Scientist: The target is the DUF1840 domain-containing protein from Marinomonas.

Target sequence: MLMTFQCNASADITMFGSVGLKMVTMMGQPETKSGAIKADNIPHALDQLKAAVTREKENDQPMQSNDNAEQDEPTVSLATRAVPLIEMLNAAIQEDCPIMWQCQ

Starting minibinder: SEYYKLMKKVAERILKKLEKGEKVSDSMYYQLMGGSVPQDKKLIKLYIKVFKLIVKKNPKNKEIRKDAKEMIKANKKQLKKLN

A model of the two together, with the target as the first chain:
């Protein structure tokens, strides 16, 4: 299952639905396969996402396998995975437009 | 962006291992497959190449092949939008 985030101010973002649902909850939204955030609510959603990312860093995020990942396997943090969505939210704030998401 | 530079490194590392016939863990495959579909044509083409090789090199792992095929479809769709 894939989830697509859309915004008139940015290119679409498509990711695994499980990762996308986590991003939705980290933005303070109901865990739903589709939804939208009105333009005037996006600054709050961005703050919620950033706060959630910070909390996950402090709790040794489960997406990191071990301290030796750079020697054997790369590990992509939750903070890093959130970057494209953070960029979309910033663009949406600049252009005063909503975002939406849906699963295929 | 710094995210896609990292994801390019992940894709290249998986590609290198698969071309050498080295074993790649499911965790390493999902580091790439769990990422967002890129917006850059060159990176999309690299992703498709890697995902196709993942399908070819994992005949006994149906879940990895299913997920890699899903990502091939998504990346091809994005590539069409950019043309």
């Amino acid at each position: 299952m894939l989830m697509t985030f859309q915004c008139n101010a940015s290119a679409d973002i498509t990711m695994f639905g499980s990762v996308g649902l986590k991003m939705v909850t980290m933005m303070g939204q109901p865990e739903t396969k589709s939804g939208a955030i009105k333009a005037d609510n996006i600054p709050h959603a961005l703050d919620q996402l950033k706060a959630a990312v910070t909390r996950e860093k402090e709790n040794d995020q489960p997406m990191q396998s071990n301290d030796n990942a750079e020697q054997d396997e790369p590990t992509v943090s939750l903070a890093t995975r959130a970057v494209p969505l953070i960029e979309m939210l910033n663009a949406a704030i600049q252009e005063d437009c909503p975002i939406m998401w849906q699963c295929q | 962006s710094e995210y896609y530079k990292l994801m390019k490194k992940v894709a290249e590392r998986i590609l290198k291992k698969l071309e050498k016939g080295e074993k790649v863990s499911d965790s390493m495959y999902y580091q790439l497959m769990g990422g967002s579909v890129p917006q850059d044509k060159k990176l999309i083409k690299l992703y498709i190449k890697v995902f196709k090789l993942i399908v070819k090199k994992n005949p006994k792992n149906k879940e990895i092949r299913k997920d890699a095929k899903e990502m091939i479809k998504a990346n091809k769709k994005q590539l069409k939008k950019l043309n």

All structures and binding outcomes here are computational predictions, not measurements.

The first variant changes binder Val10 to Met in helix 1 and Gln31 to Asp in helix 2. Which is predicted to bind more tightly, this or the start?

Colleague: Neither; they look equivalent, so the start remains the working design. Met10 keeps valine's contact with target Pro74 and also reaches Val76. Gln31 hydrogen-bonds to the target's Arg81 and Val76 backbone, whereas Asp31 lies against Thr75 and Val76 and forms a salt bridge with Arg81. Binder Tyr3, Leu6 and Met7 lose some packing, which may offset the gains.

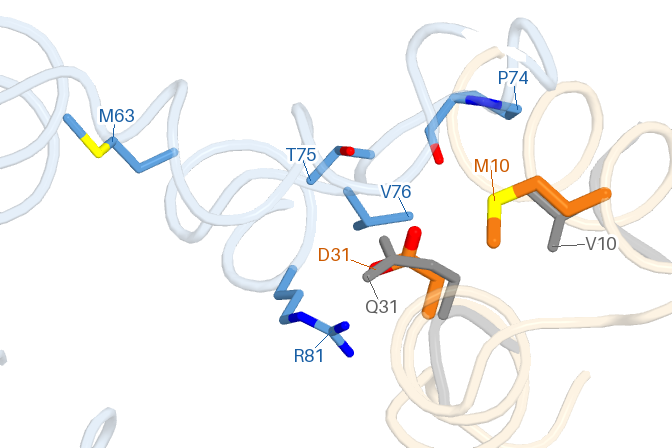
Binder Val10 to Met and Gln31 to Asp near target Pro74, Thr75, Val76 and Arg81, with old side chains gray, new ones orange and target residues blue. Here and below, any dashes link polar atoms that lie close in one sampled model; the text follows the consensus of the predictions, so the two can differ.

Scientist: Up, down or flat: predicted binding after binder Leu6 to Lys, in helix 1?

Colleague: Flat. Leucine rests against target Val76, while lysine only grazes Thr80. That hydrophobic contact seems dispensable.

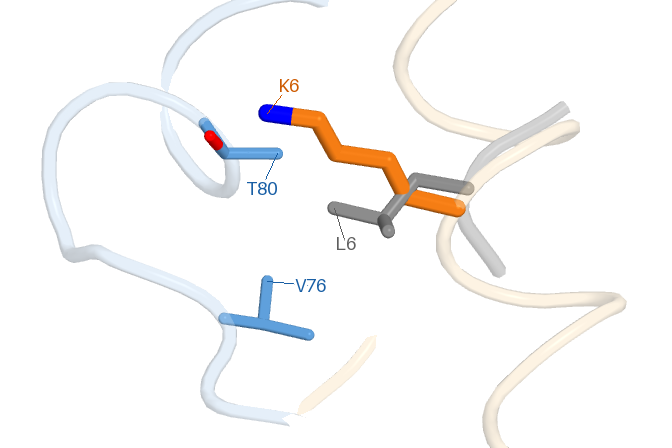
Binder Leu6 to Lys near target Val76 and Thr80.

Scientist: Briefly, what do binder Leu6 to Arg and, in helix 2, Met28 to Arg do to modelled binding?

Colleague: Essentially nothing. Arg6 trades contact with target Val76 for a hydrogen bond to the Thr75 backbone. Arg28 keeps methionine's contact with target Glu73, adding a salt bridge to it and a hydrogen bond to the Pro74 backbone. Binder Arg13 also pairs with Glu73, though Gln31 loses a hydrogen bond to target Arg81. The new polar contacts may only repay the cost of displacing water.

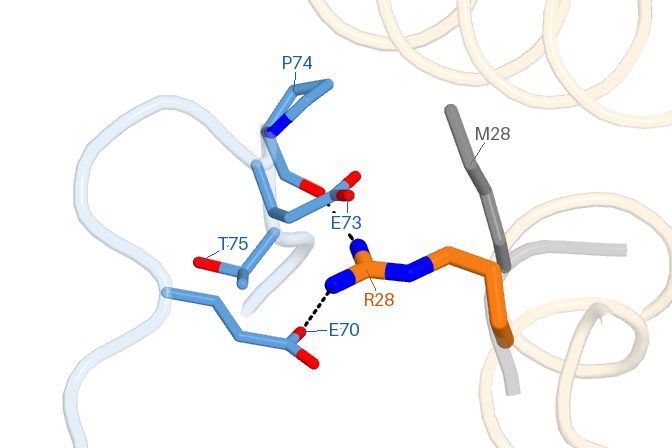
Binder Met28 to Arg near target Glu73, Pro74 and Thr75.

Scientist: Does predicted affinity improve with binder Val37 to Lys, in the loop after helix 2, and Asp67 to Asn, in helix 4?

Colleague: No, it drops. In the working design, Val37 sits against target Thr14, their backbones hydrogen-bonded, and Asp67 touches target Phe16. The variant cannot be placed reliably on the target, so its contacts are unknown and either replacement could be responsible.

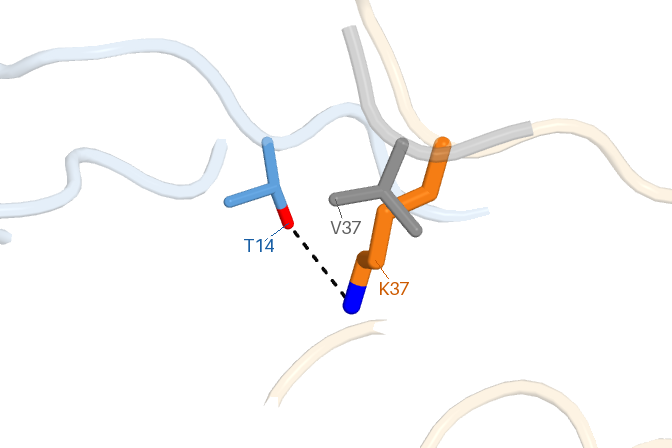
Binder Val37 to Lys near target Thr14.

Scientist: Compare binder Glu70 to Lys, in helix 4, with the working design. Which is expected to bind more tightly?

Colleague: They look alike. Glutamate hydrogen-bonds to the backbone of target Met1 and leans on Leu2, while lysine scarcely reaches either. Since even a charge reversal is tolerated, these contacts probably contribute little.

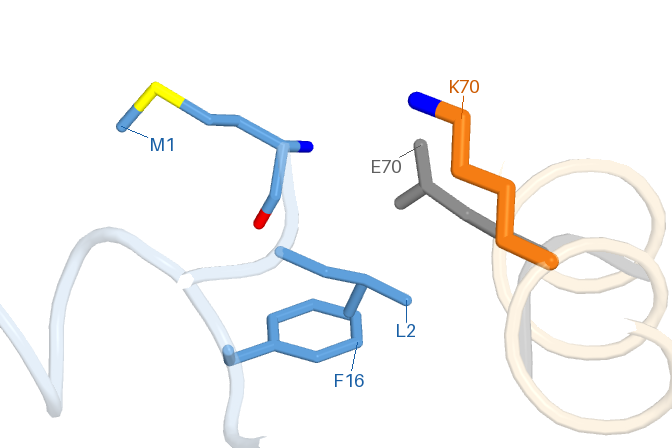
Binder Glu70 to Lys near target Met1, Leu2 and Phe16.

Scientist: Which way does computed binding move with binder Gln31 to Lys and, in the loop after helix 2, Gly35 to Tyr?

Colleague: Down. Gln31 normally hydrogen-bonds to target Arg81, and Gly35 lies just within reach of target Thr14, Met15 and Arg81. Lysine could repel the arginine, and tyrosine could crowd the loop or restrict its shape. Both are guesses, because the variant's position is uncertain.

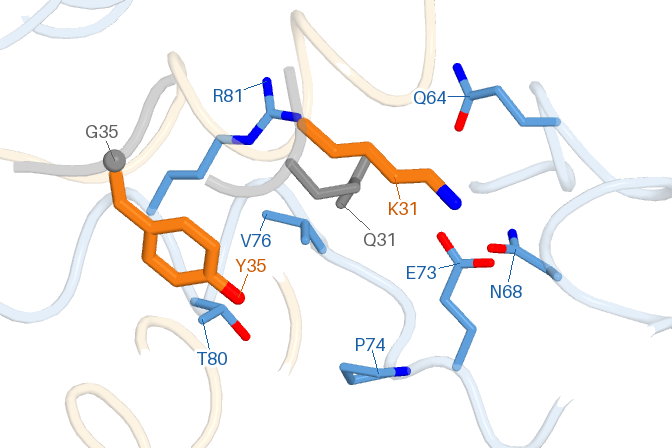
Binder Gln31 to Lys and Gly35 to Tyr near target Glu73, Pro74, Val76, Thr80 and Arg81.

Scientist: In short, how do binder Gln31 to Tyr and Asp67 to Tyr affect predicted binding?

Colleague: They impair it, and no dependable bound arrangement emerges. Large rings replace the glutamine beside target Thr75, Val76 and Arg81 and the aspartate beside Phe16. Either site may lack the room.

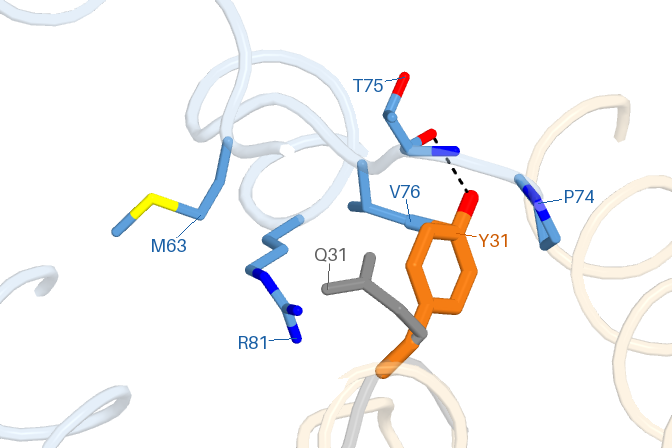
Binder Gln31 to Tyr near target Thr75, Val76 and Arg81.

Scientist: Tell me whether binder Tyr3 to Gln, in helix 1, improves the expected affinity.

Colleague: No, it falls. The tyrosine spreads across Thr80, Arg81, Val83 and Pro84 on a target helix. With glutamine, the binder's placement becomes doubtful. This is a lone replacement, so it suggests that the patch suits a broad aromatic ring better than a flexible polar side chain.

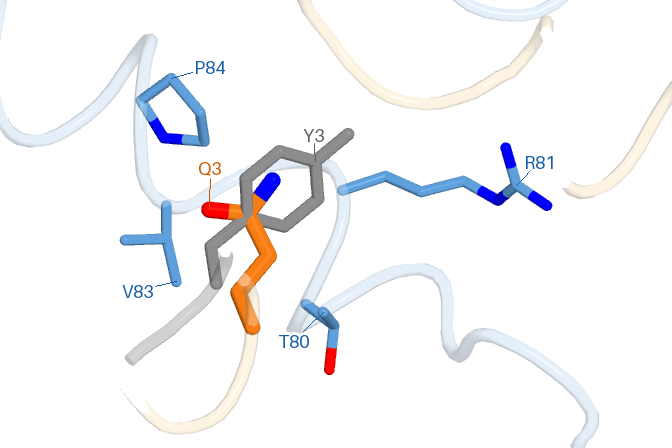
Binder Tyr3 to Gln near target Thr80, Arg81, Val83 and Pro84.

Scientist: Which is predicted to hold the target more tightly, the binder with Glu70 to Val or the working design?

Colleague: Neither stands out. Valine keeps the contact with target Leu2 and gives up the hydrogen bond to Met1. As with lysine here, that bond appears unnecessary.

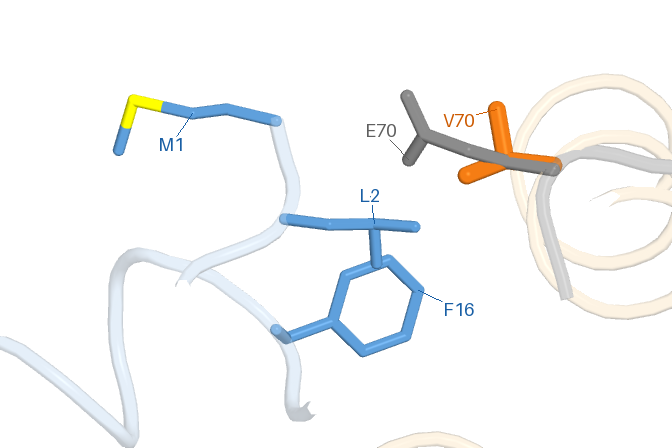
Binder Glu70 to Val near target Met1, Leu2 and Phe16.

Scientist: Is modelled binding up, down or flat after binder Tyr4 to Arg, in helix 1?

Colleague: Flat. Tyr4 only skims target Pro84, and arginine finds no lasting partner. Elsewhere, binder Lys17 and Met28 pick up target Asp72, while some contacts with target Glu73 and Arg81 disappear. Unlike its neighbour Tyr3, this tyrosine looks peripheral.

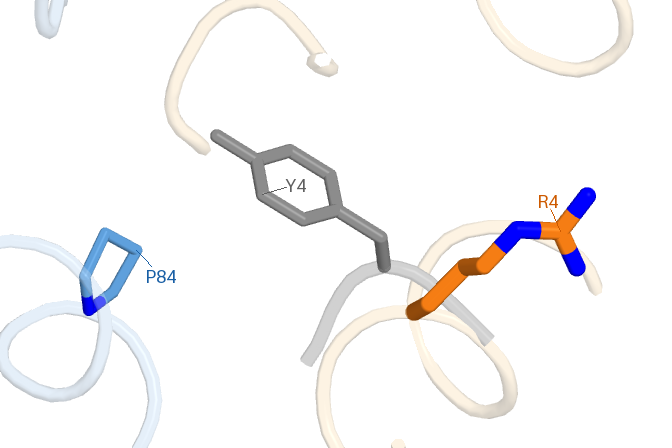
Binder Tyr4 to Arg near target Pro84.

Scientist: What is the predicted effect on binding of binder Ser25 to Tyr, in the loop before helix 2, with Tyr30 to Thr, within that helix?

Colleague: They weaken it. Ser25 hydrogen-bonds to target Glu73, and Tyr30 lies against target Phe16. Adding bulk at the first site or removing a ring at the second could hurt, but the variant's geometry is too uncertain to say which.

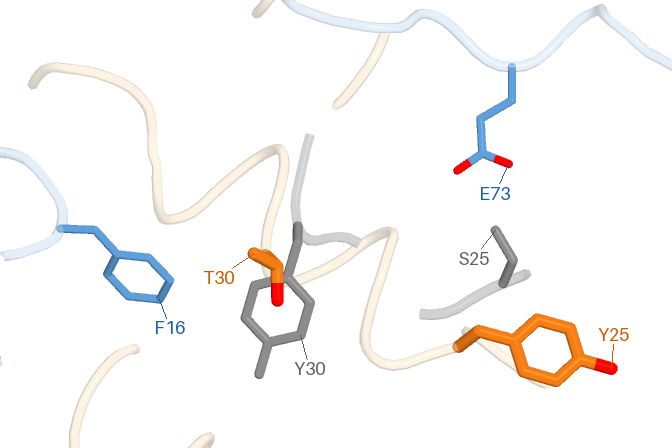
Binder Ser25 to Tyr and Tyr30 to Thr near target Phe16 and Glu73.

Scientist: Does computed affinity improve with binder Gln31 to Asp plus Glu63 to Lys, in helix 4?

Colleague: Yes, it improves, and this becomes the working design. Asp31 hydrogen-bonds to the backbone of target Thr75 and rests on Val76. Glutamine's bonds to target Arg81 are gone, but the backbone of binder Tyr30 now bonds to that arginine. Binder Tyr3, Leu6 and Arg13 shed some packing.

Neither glutamate nor lysine at binder position 63 holds a contact with the target, so any effect there is presumably indirect, perhaps through charge. Asp31 gives no net gain alongside Met10, so the credit belongs to the pair.

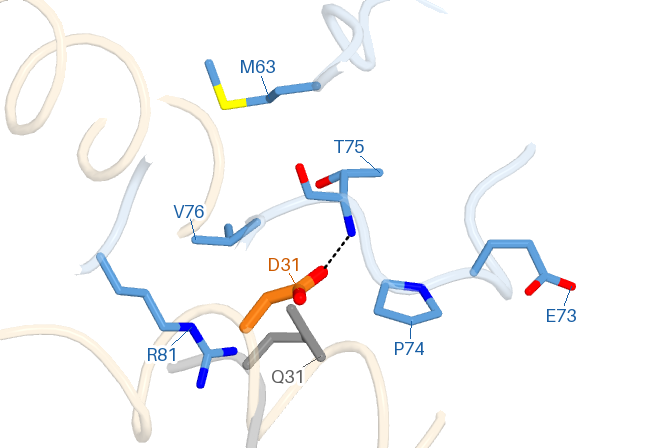
Binder Gln31 to Asp near target Thr75, Val76 and Arg81.

Scientist: Now take binder Met33 to Phe, in helix 2, and Ser36 to Thr, in the following loop. Which is predicted to bind more tightly, this variant or the working design?

Colleague: The working design. Phe33 meets target Phe16, as methionine does. Thr36 presses against target Ile13 and Pro84, which serine only brushes. Binder Tyr30 gains packing with target Arg81, while binder Gln39 loses it with target Ala11. These contacts don't clearly explain the decline.

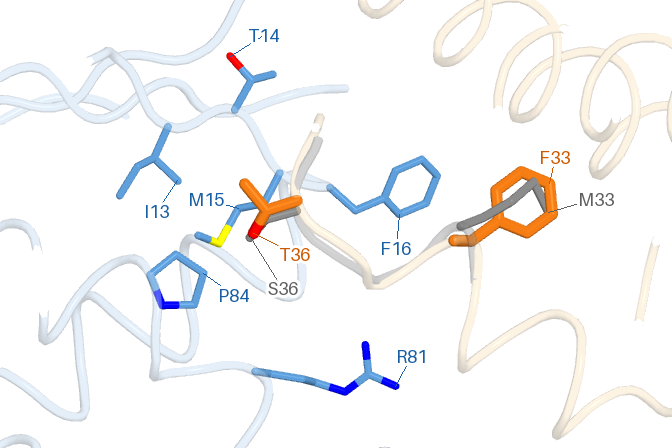
Binder Met33 to Phe and Ser36 to Thr near target Ile13, Phe16, Arg81 and Pro84.

Scientist: Up, down or flat: expected binding after binder Met33 to Leu alone?

Colleague: Up, so Leu33 joins Asp31 and Lys63 in the working design. Leucine touches target Phe16 more lightly than methionine does, and binder Tyr30 loses its contact with that ring, so the contacts don't account for the gain. Leucine suits helices and has less flexibility to lose on binding, which might help.

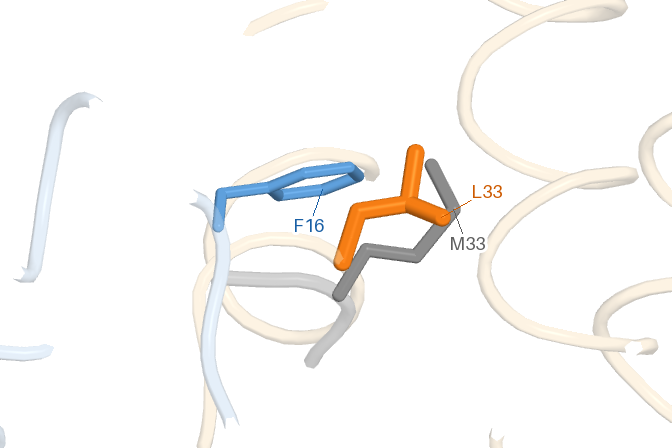
Binder Met33 to Leu near target Phe16.

Scientist: Briefly, what happens to predicted binding with binder Tyr3 to Gln and, in helix 4, Lys81 to Tyr?

Colleague: It suffers badly, and the complex has no trustworthy arrangement. The variant removes both the ring covering target Thr80, Val83 and Pro84 and the charge that pairs with target Asp12. That fits the earlier loss with Gln3, but the working design has changed since, so the extra damage cannot be pinned on the salt bridge.

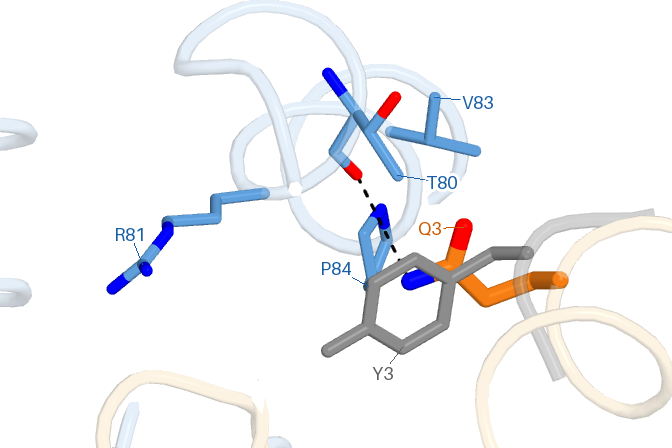
Binder Tyr3 to Gln near target Thr80, Arg81, Val83 and Pro84.

Scientist: Does Ser1 to Lys, at the binder's amino terminus, improve modelled affinity?

Colleague: No, it drops sharply. Serine hardly reaches target Glu87, whereas lysine lies against it and forms a salt bridge. Binder Tyr30 regains target Phe16, and binder Gln39 slips off target Ala11. Nothing here obviously explains so large a loss, and a new salt bridge is evidently no guarantee of a gain.

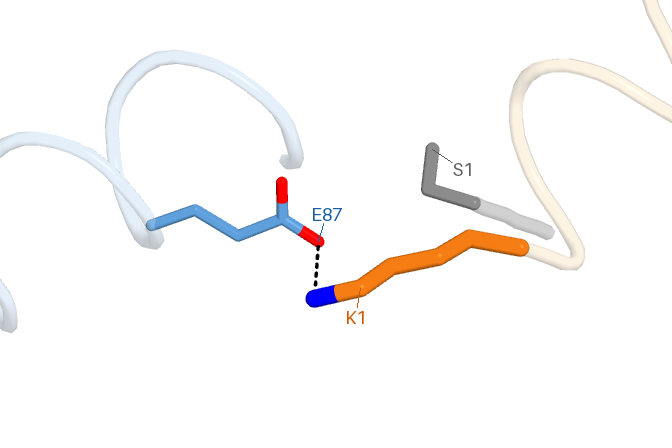
Binder Ser1 to Lys near target Glu87.

Scientist: Compare the variant carrying binder Val10 to Ile and Ser36 to Asp with the working design. Which is predicted to bind more tightly?

Colleague: The variant, and both replacements are kept. Val10 grazes target Val76, and Ile10 is similarly light on Pro74 and Val76. Asp36 settles against target Pro84, where serine makes only glancing contact. Binder Glu70 and Met71 gain contacts with target Phe16 and Met15 respectively, while binder Met7 leaves target Val76. Helix 4 may be sitting more snugly, though neither replacement can be credited alone.

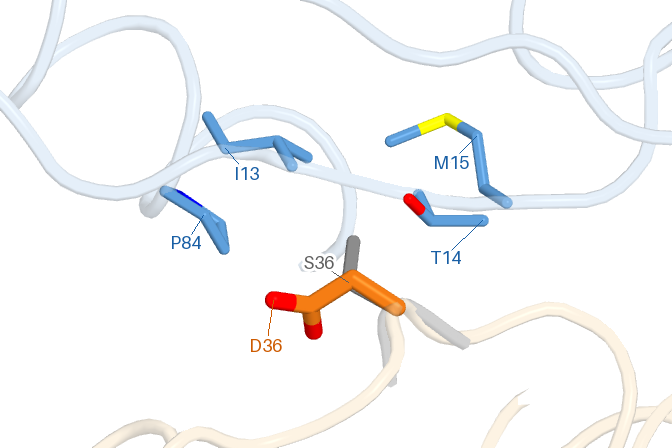
Binder Ser36 to Asp near target Ile13, Thr14, Met15 and Pro84.

Scientist: Which design is best overall?

Colleague: That one, carrying Val10 to Ile, Gln31 to Asp, Met33 to Leu, Ser36 to Asp and Glu63 to Lys. It is predicted to bind far better than the start, and its interface is modelled with confidence.

Final sequence: SEYYKLMKKIAERILKKLEKGEKVSDSMYYDLLGGDVPQDKKLIKLYIKVFKLIVKKNPKNKKIRKDAKEMIKANKKQLKKLN

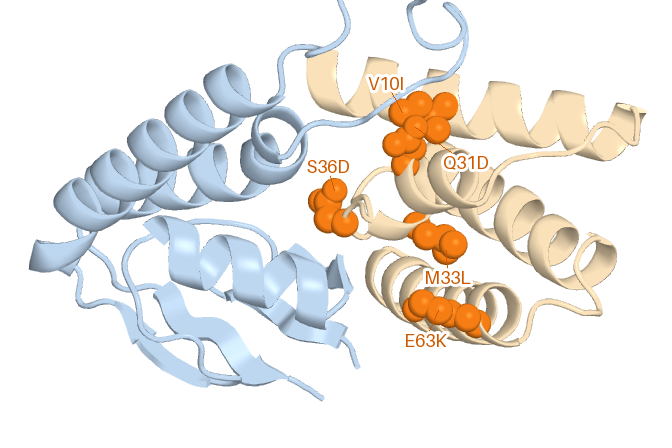
The whole final complex, with the target pale blue, the binder pale orange and side chains that differ from the start as orange spheres.

Scientist: What does this target want from a binder?

Colleague: The predictions favor tyrosine at binder position 3, covering target Thr80, Val83 and Pro84. Target Arg81 is held by the backbones of binder Tyr30 and Gly34. Beside the target's Thr75 and Val76, they favor a modest hydrogen-bonding side chain at position 31, with aspartate doing best in company with Lys63. Near target Phe16, leucine is preferred to methionine at position 33, with binder Asp67 and Met71 also meeting that ring. Ile10 and Asp36 are favored as a pair.

The best design also keeps binder Ser25 bonded to target Glu73, Val37 paired with the target's Thr14 backbone, and Gln39 and Lys81 engaging target Asp12, although no variant isolates their contributions. Binder positions 4, 6 and 70 tolerate the replacements tried.

The predictions disfavor glutamine at binder position 3 and lysine at position 1. With less certainty, since they come in pairs, they disfavor lysine or tyrosine at 31, aromatic rings at 25, 33, 35, 67 or 81, threonine at 30 or 36, and Lys37 with Asn67. Added salt bridges bring no dependable predicted gain, so preserving the close packing and backbone hydrogen bonds looks the safer course.